# A nanobody against a bacterial YCII-related protein

The surface this nanobody covers on its target, a bacterial YCII-related domain-containing protein, combines loops with short stretches of strand. A leucine, a proline and a phenylalanine offer nonpolar contact, while a neighboring loop carries a pair of aspartates. All structures and binding outcomes here are predictions from modeled complexes, and none is measured.

Target sequence: MYVAIFFQDLPGTAARRQAVVSEHRKYMEARSSQVLAAGATFTDDGKAVKGGSYVISVASMEEARAFVDNDPFTKAGLRAFVTIQPWIKAVFDGQFNIPTDDSPLYASSVA

Starting nanobody: QVQLVESGGGLVQAGGSLRLSCAASGFTISSDMVAWYRQAPGKEREWVAAIDGSGNQTKYADSVKGRFTISRDNAKNTVYLQMNSLKPEDTAVYYCYVWAYSEYWGQGTQVTVSA

This is the structural model for those sequences.
């Protein structure tokens, strides 16, 4: 299943983020086969990182939570608030991946 | 013209209470996360509490859990820190931080807790 994750990070943590960024990048690189997308989010002026967002492939919501909890950024205390929700890959990289009829959009088949 | 102004600091006896305010002017904070930080003399600035834009989610440092409550009044463009059961180790300059269009922070308000 896919899961979308949104992070709101504590303000004033740029130095703390920099101190662990290489551990974070190694963590994400080692798991890149399950990461559909990942990126930092910024203030509107683009000058400060305020969080991030991931879309990952996991077997359960518990695995999604573990992915978040084991991230070096989480362990360093950067994440003030985390939202974790099931996600459907409707359109990705310009590819339309949903039915054209009124079929359900969420993963209802195991096939 | 953009300002965050902390107020409500002062001198208080141990076991006492204070309520800090962080008021924004020149911008709106109603959708933004706000955090309180403090810095004691000779120490690094440490995080104290955070509240999301809706006020539905709050988070506290372990050292203040059960004693401090963060809240917001979006109609007044203001965030509050209610500090109860104050201890001498709570003595610090308290700052509010917000991420909105940019990263903003106040000049701080002094809290002094006497034994």
């Amino acid at each position: 299943m896919y899961v979308a994750i949104f992070f709101q990070d504590l303000p004033g943590t740029a130095a703390r983020r920099q101190a662990v960024v290489s551990e974070h990048r190694k963590y994400m690189e080692a798991r890149s086969s399950q990461v559909l997308a990942a990126g930092a989010t910024f203030t509107d002026d683009g000058k400060a990182v305020k969080g991030g967002s991931y879309v990952i492939s996991v077997a359960s919501m518990e695995e999604a939570r573990a992915f978040v909890d084991n991230d070096p950024f989480t362990k360093a205390g950067l994440r003030a608030f985390v939202t974790i929700q099931p996600w459907i890959k409707a359109v990705f990289d310009g590819q339309f991946n949903i039915p054209t009829d009124d079929s359900p959009l969420y993963a209802s088949s195991v096939a | 013209q953009v300002q965050l102004v902390e107020s409500g600091g002062g001198l208080v006896q141990a076991g006492g209470s204070l309520r800090l305010s962080c008021a924004a002017s020149g911008f709106t904070i109603s959708s933004d996360m706000v955090a309180w930080y403090r810095q004691a003399p000779g120490k690094e600035r440490e995080w104290v509490a955070a509240i999301d834009g809706s006020g539905n989610q709050t988070k506290y440092a372990d050292s203040v859990k059960g004693r401090f409550t963060i809240s917001r009044d979006n109609a007044k463009n203001t965030v509050y820190l209610q500090m109860n059961s104050l201890k001498p180790e709570d003595t610090a300059v308290y700052y509010c931080y917000v991420w909105a269009y940019s990263e903003y922070w106040g000049q701080g308000t002094q809290v002094t807790v006497s034994a």

Residues are numbered sequentially along each chain, without an antibody numbering scheme. At the outset, the binder's CDR1, CDR3 and framework surround target Leu10, Pro11 and Gly12. CDR2 covers target Phe81, and the CDR3 tip meets target Asp44 and Asp45. Each mutant is built on and compared with the parent, meaning the best design so far.

## 1. K59T

Here K59T is examined, and predicted binding is essentially unaffected. Binder Lys59, in CDR2, hydrogen-bonds to the backbone of target Arg79 and lies against Ala80 and Phe81. The shorter threonine keeps only the Phe81 contact, so the hydrogen bond seems to contribute little, perhaps because water is an equally good partner. The parent keeps Lys59.

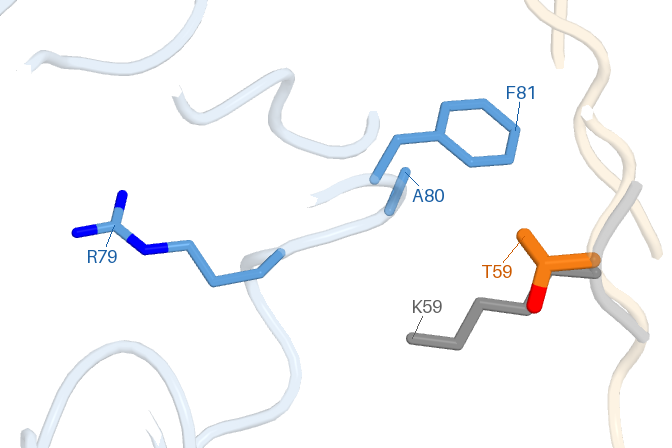
K59T beside target Arg79, Ala80 and Phe81, with the old side chain gray, the new one orange and target residues blue. In every panel, a dashed line is a polar contact in that particular model; the description keeps to bonds found in a majority of the models.

## 2. D52Y/S102T

The D52Y/S102T mutant's affinity is estimated to be far lower than the parent's. Binder Asp52, in CDR2, rests against target Phe81, and Ser102, in CDR3, hydrogen-bonds to target Asp45. The mutant cannot be placed reliably, so its contacts are unknown. Tyrosine adds a large ring and threonine a methyl branch, and either could crowd its site. Neither is kept.

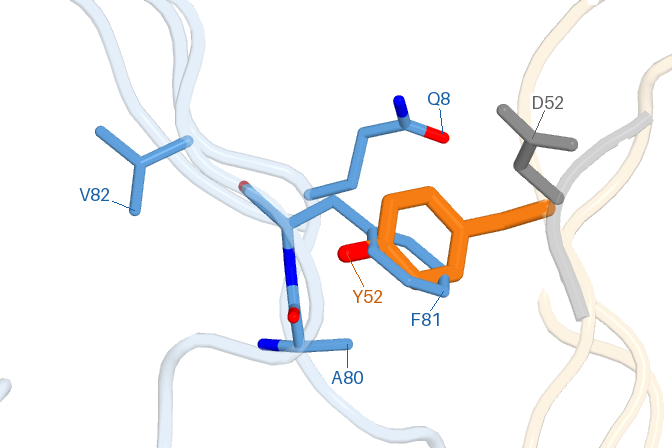
D52Y near target Gln8, Ala80, Phe81 and Val82, with the mutant laid onto the parent's pose.

## 3. D52F

For D52F, predicted affinity falls far below the parent's. An aromatic ring might seem a natural partner for target Phe81, yet replacing binder Asp52 with one leaves no dependable binding geometry. The ring probably lacks room, which suggests that tyrosine alone could explain the previous result. Asp52 stays.

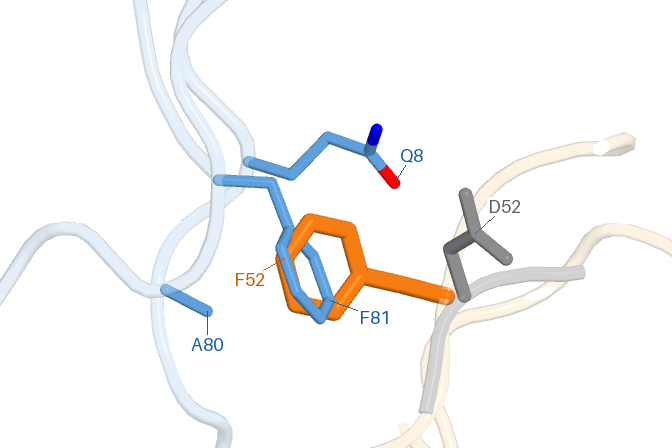
D52F near target Gln8, Ala80 and Phe81, with the mutant laid onto the parent's pose.

## 4. D52V

D52V, applied to this binder, is expected to yield a looser complex. The penalty is smaller than with phenylalanine, but the model again gives no trustworthy replacement for the aspartate's contact with target Phe81. Valine is compact, so bulk cannot be the whole story. Aspartate's polarity or shape may help organize CDR2, and it is retained.

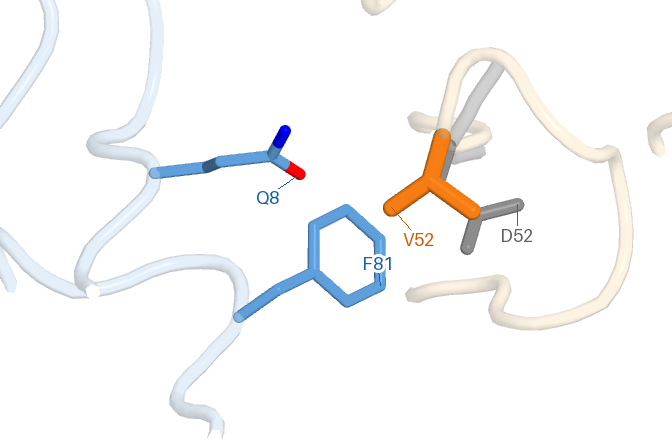
D52V with target Gln8 and Phe81.

## 5. I51T/Y97M

The predicted effect of I51T/Y97M on binding is neutral. Binder position 51, in CDR2, only grazes target Phe81 with either side chain. At the base of CDR3, Tyr97 covers target Pro11 and Gly12, whereas methionine reaches just Pro11. Binder Glu103 also loses its hydrogen bond to the Gly12 backbone. An aromatic ring at 97 appears dispensable, but the parent is unchanged.

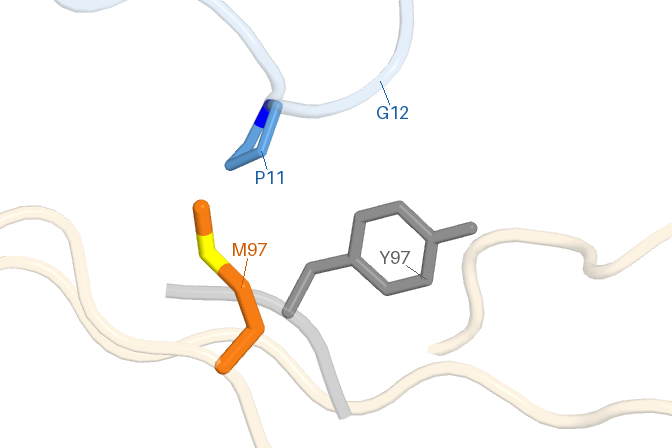
Y97M with target Pro11 and Gly12.

## 6. S102W

S102W renders the binder much less potent at binding the target, by prediction. The small hydroxyl of binder Ser102 suits the carboxylate of target Asp45. Tryptophan removes that hydroxyl and adds a large double ring, and the modeled complex becomes uncertain. Crowding, the loss of the hydrogen bond or both could be responsible. Ser102 remains.

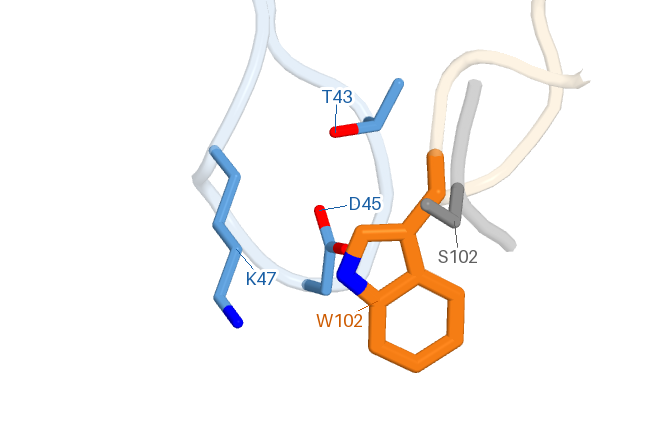
S102W near target Thr43, Asp45 and Lys47, with the mutant laid onto the parent's pose.

## 7. M33H/Y101M

With M33H/Y101M, computed binding is greatly diminished. Binder Met33, in CDR1, nestles among target Leu10, Pro11, Ala80 and Phe81. Tyr101, in CDR3, lies against target Asp44 and Asp45 and forms backbone-to-backbone hydrogen bonds with them. No reliable arrangement emerges for the mutant. A rigid, polar histidine plausibly fits the nonpolar patch poorly, though the substitutions cannot be judged separately. Both are discarded.

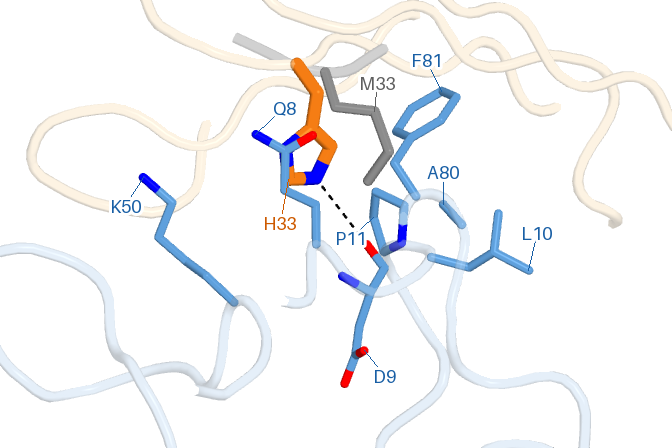
M33H with target Gln8, Asp9, Leu10, Pro11, Lys50, Ala80 and Phe81.

## 8. Y101S

The Y101S mutant's affinity is estimated to be close to the parent's. Serine gives up the tyrosine's packing against target Asp44 and Asp45 but preserves the backbone hydrogen bonds, which need no ring. Meanwhile, binder Glu103 trades its hydrogen bond to target Gly12 for contact with Ala48. The ring evidently adds little, although Tyr101 stays in the parent.

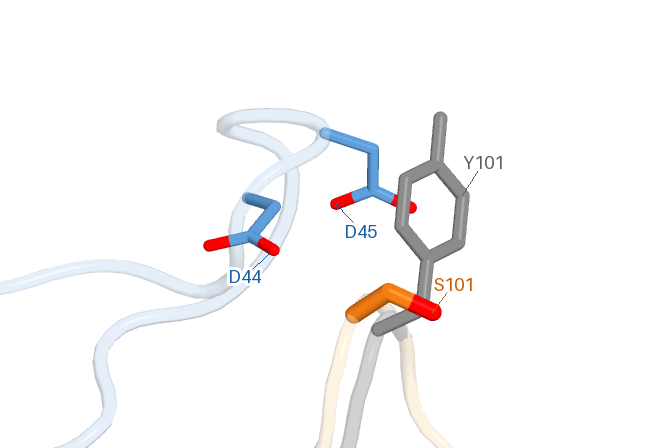
Y101S with target Asp44 and Asp45.

## 9. A35F

A35F has a predicted affinity far below that of the parent. Binder Ala35, at the end of CDR1, sets its methyl group against target Pro11. With phenylalanine there, the model finds no convincing way to seat the binder. The ring likely occupies space that the proline needs, so alanine is kept.

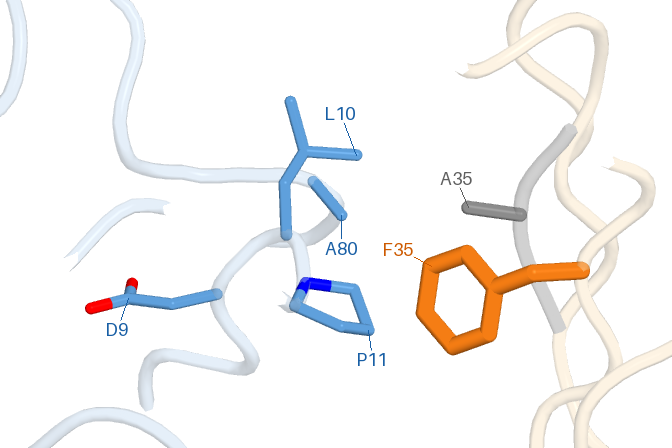
A35F with target Asp9, Leu10, Pro11 and Ala80.

## 10. T58S

T58S is predicted to yield a binder equivalent to the parent. Binder Thr58, in CDR2, makes only glancing contact with target Phe81, as does serine. Removing a methyl group at the edge of the interface, while keeping the hydroxyl, would be expected to matter little. The parent stands.

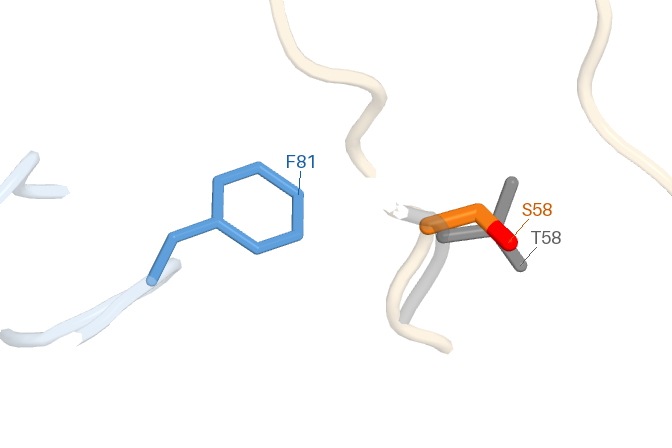
T58S with target Phe81.

## 11. A100F

The computed effect of A100F is neutral. Binder Ala100, in CDR3, brushes target Thr43, Asp44 and Lys50, while phenylalanine makes no consistent target contact and presumably points away. Next door, binder Trp99 exchanges packing on target Asp9 for a hydrogen bond to its backbone, and gains contact with Ala48. These shifts bring no net benefit, and Ala100 is retained.

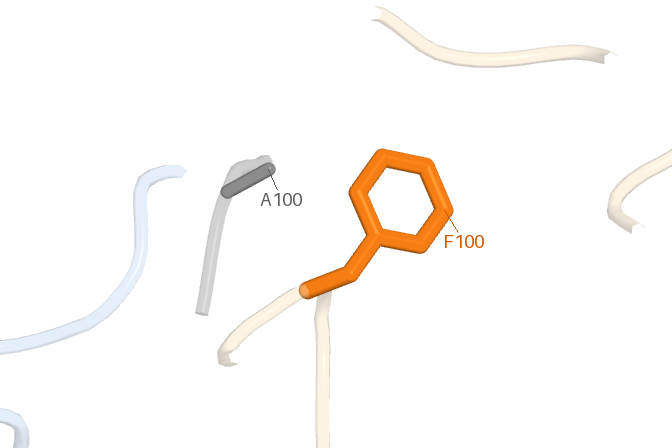
A100F, with no target residue close enough to be drawn.

## 12. M33L/Y97I

M33L/Y97I makes the binder more potent in predicted binding. Binder Leu33 keeps methionine's contacts with target Pro11 and Phe81 but drops Leu10 and Ala80. Ile97 holds Pro11 and loses Gly12, and binder Glu103 gains contact with Pro11.

The shorter reach of the new side chains does not itself explain the gain. Branched aliphatic groups may fit the proline ring more snugly, but neither substitution can be credited alone. Both pass into the new parent.

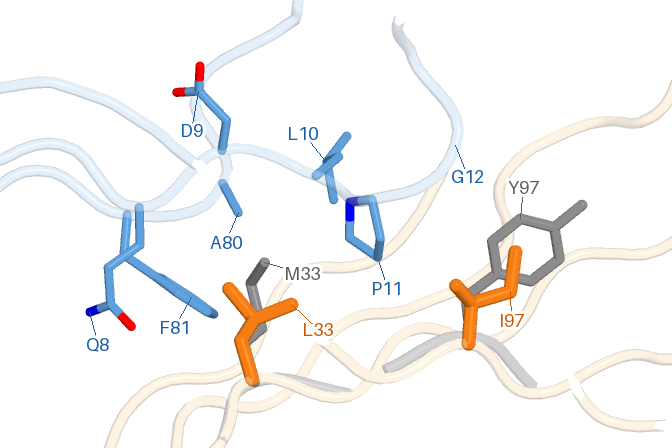
M33L/Y97I with target Gln8, Asp9, Leu10, Pro11, Gly12, Ala80 and Phe81.

## 13. W99N

W99N enhances predicted binding. In the parent, binder Trp99 of CDR3 spans target Leu10, Pro11, Val49 and Lys50, whereas asparagine touches only Lys50. The rest of the loop shifts its contacts too. Binder Ser102 now meets target Pro11 and forms a backbone-to-backbone hydrogen bond with Gly12, while Tyr101 lets go of Asp44 and Asp45.

One reading is that removing the bulky indole lets CDR3 settle more comfortably around the proline loop. A large side chain can touch much of a target without being the best fit. This mutant becomes the parent.

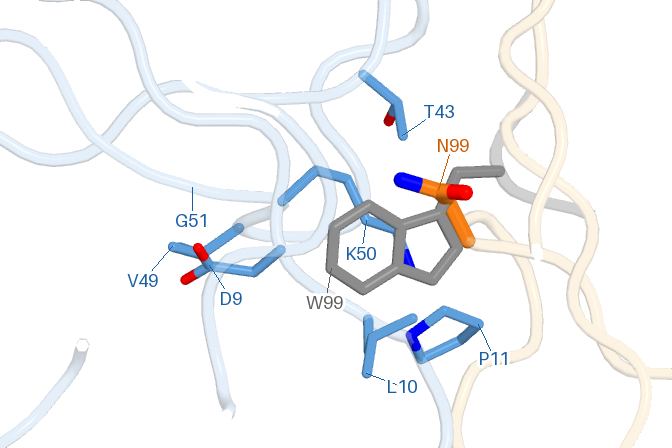
W99N with target Asp9, Leu10, Pro11, Thr43, Val49, Lys50 and Gly51.

## 14. D52Q

The D52Q mutant's affinity is estimated to be lower than the parent's. Glutamine at binder position 52 preserves the contact with target Phe81 and also reaches Gln8, touching it and forming a hydrogen bond. These contacts do not account for the decline. Since aromatic, small nonpolar and longer neutral replacements all fare worse, aspartate's short reach together with its charge may be what matters. Asp52 stays.

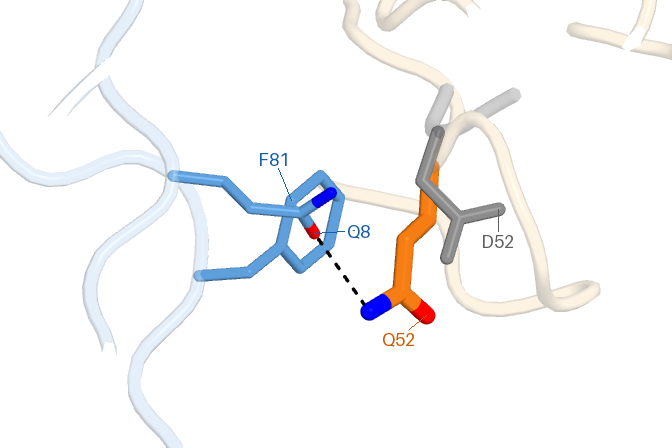
D52Q with target Gln8 and Phe81.

## 15. A35V/S102V

For A35V/S102V, modeled affinity is far lower than the parent's. Binder Val35 adds target Leu10 to alanine's Pro11 contact, but binder Leu33 loses touch with Pro11. Val102 still meets Pro11, without the backbone hydrogen bond that Ser102 makes to target Gly12. The extra bulk may nudge the proline loop out of place. Both positions have already resisted larger residues, so either could be responsible, and neither valine is kept.

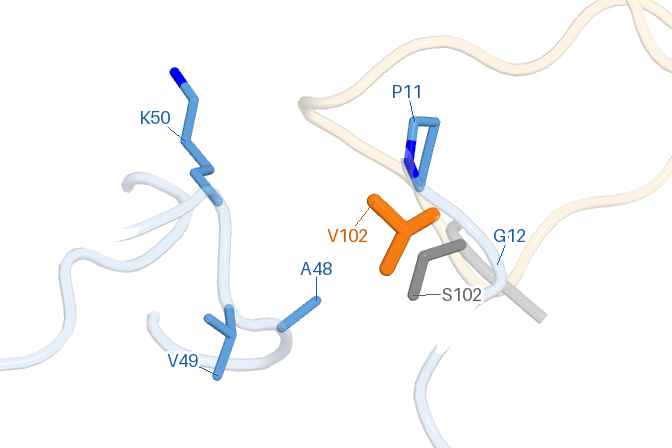
S102V with target Pro11, Gly12, Ala48, Val49 and Lys50.

## 16. A35L

A35L is predicted to yield a much looser binder. Where binder Ala35 sits against target Pro11, leucine leaves the model without a well-defined complex. Leucine and phenylalanine have now each been damaging alone, in different parents, and the valine mutant is consistent with them. The simplest inference is that there is room for little more than a methyl group. Ala35 remains.

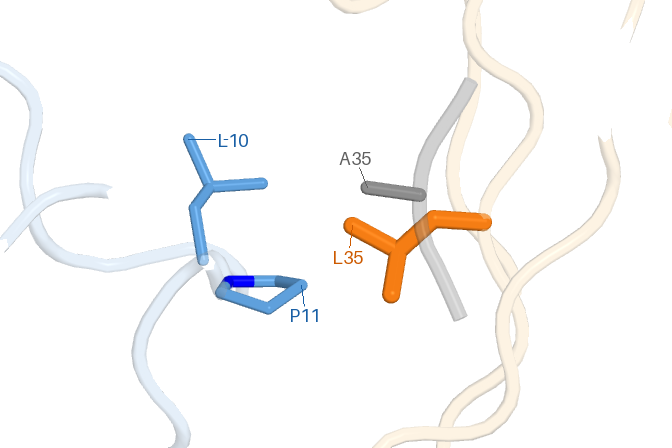
A35L with target Leu10 and Pro11.

## 17. E103R

The predicted effect of E103R is negative. In this parent, binder Glu103 of CDR3 lies against target Gly12 and Ala14 and hydrogen-bonds to the backbone of Thr13 and Ala14. Arginine makes no lasting target contact, and binder Ser102 loses its backbone bond to Gly12. A carboxylate can accept hydrogen bonds from backbone NH groups and arginine's side chain cannot, which probably explains the loss. Glu103 is retained.

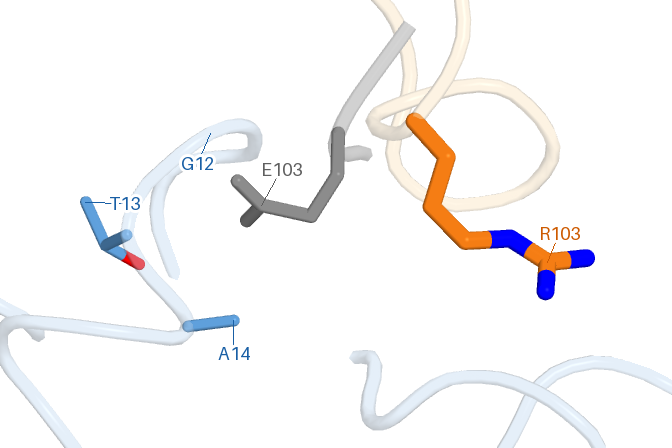
E103R with target Gly12, Thr13 and Ala14.

## 18. Y101N

Y101N is predicted to make the binder more potent. Binder Tyr101 has had no stable target contact since W99N. Asparagine restores the backbone-to-backbone hydrogen bonds with target Asp44 and Asp45 and rests against Asp44. Binder Ile97 gains target Gly12, and Asn99 gains Pro11 and Thr43. In exchange, packing is lost between binder Asn99 and target Lys50, binder Ser102 and target Pro11, and binder Ala50 and target Phe81.

A compact polar residue may help the CDR3 tip return to the aspartate loop. Serine was neutral here when those bonds were already present, so the benefit may depend on the earlier substitutions. Asn101 is kept.

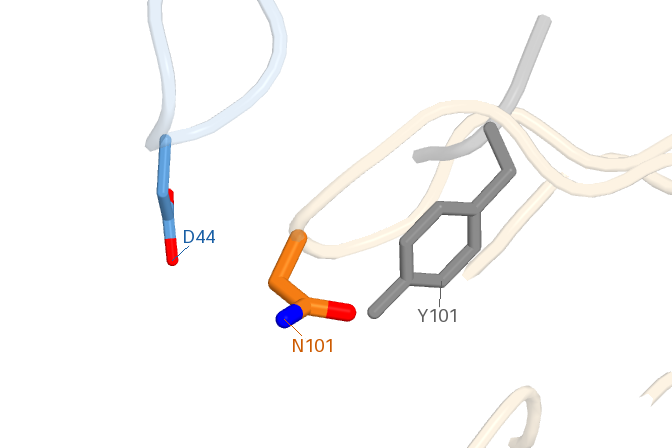
Y101N with target Asp44, with the old binder laid onto the new pose.

## The resulting design

The best design overall is M33L/Y97I/W99N/Y101N. Its predicted binding is far better than that of the starting nanobody, and its interface is modeled with confidence.

Final nanobody: QVQLVESGGGLVQAGGSLRLSCAASGFTISSDLVAWYRQAPGKEREWVAAIDGSGNQTKYADSVKGRFTISRDNAKNTVYLQMNSLKPEDTAVYYCIVNANSEYWGQGTQVTVSA

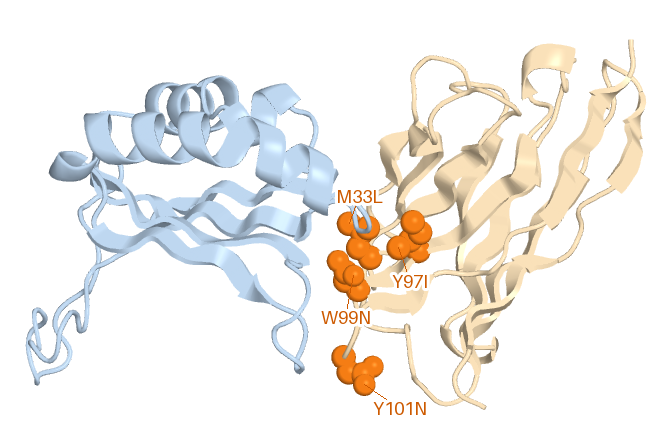
The whole final complex, with the target pale blue, the binder pale orange and side chains that differ from the start as orange spheres.

## What this target wants from a binder

The predictions favor a close, uncrowded fit around target Pro11. Binder Leu33 and Ile97, favored as a pair, provide aliphatic walls, and position 35 does best as alanine. The framework completes the site: Tyr37 hydrogen-bonds to the Pro11 backbone, Trp47 covers target Leu10, and Trp105 meets target Gly12. These framework residues were never varied.

At target Phe81, the models favor keeping binder Asp52, flanked by Gln57 and Lys59. Positions 58 and 59 tolerate the smaller residues tried.

Along CDR3, the predictions prefer small polar side chains and hydrogen bonds to the target's backbone. In the final model, binder Asn99 hydrogen-bonds with target Val49 and Lys50, Asn101 pairs with the backbone of target Asp44 and Asp45, and Ser102 bonds to Asp45. Glutamate is favored over arginine at 103, although its partners vary between models. Binder Asp32, also never varied, adds a salt bridge to target Lys50.

The changes predicted to be most harmful, and so the ones to avoid, are larger side chains at binder positions 35 and 102 and an aromatic ring at 52. Histidine at 33 is also suspect, though it was never tried alone.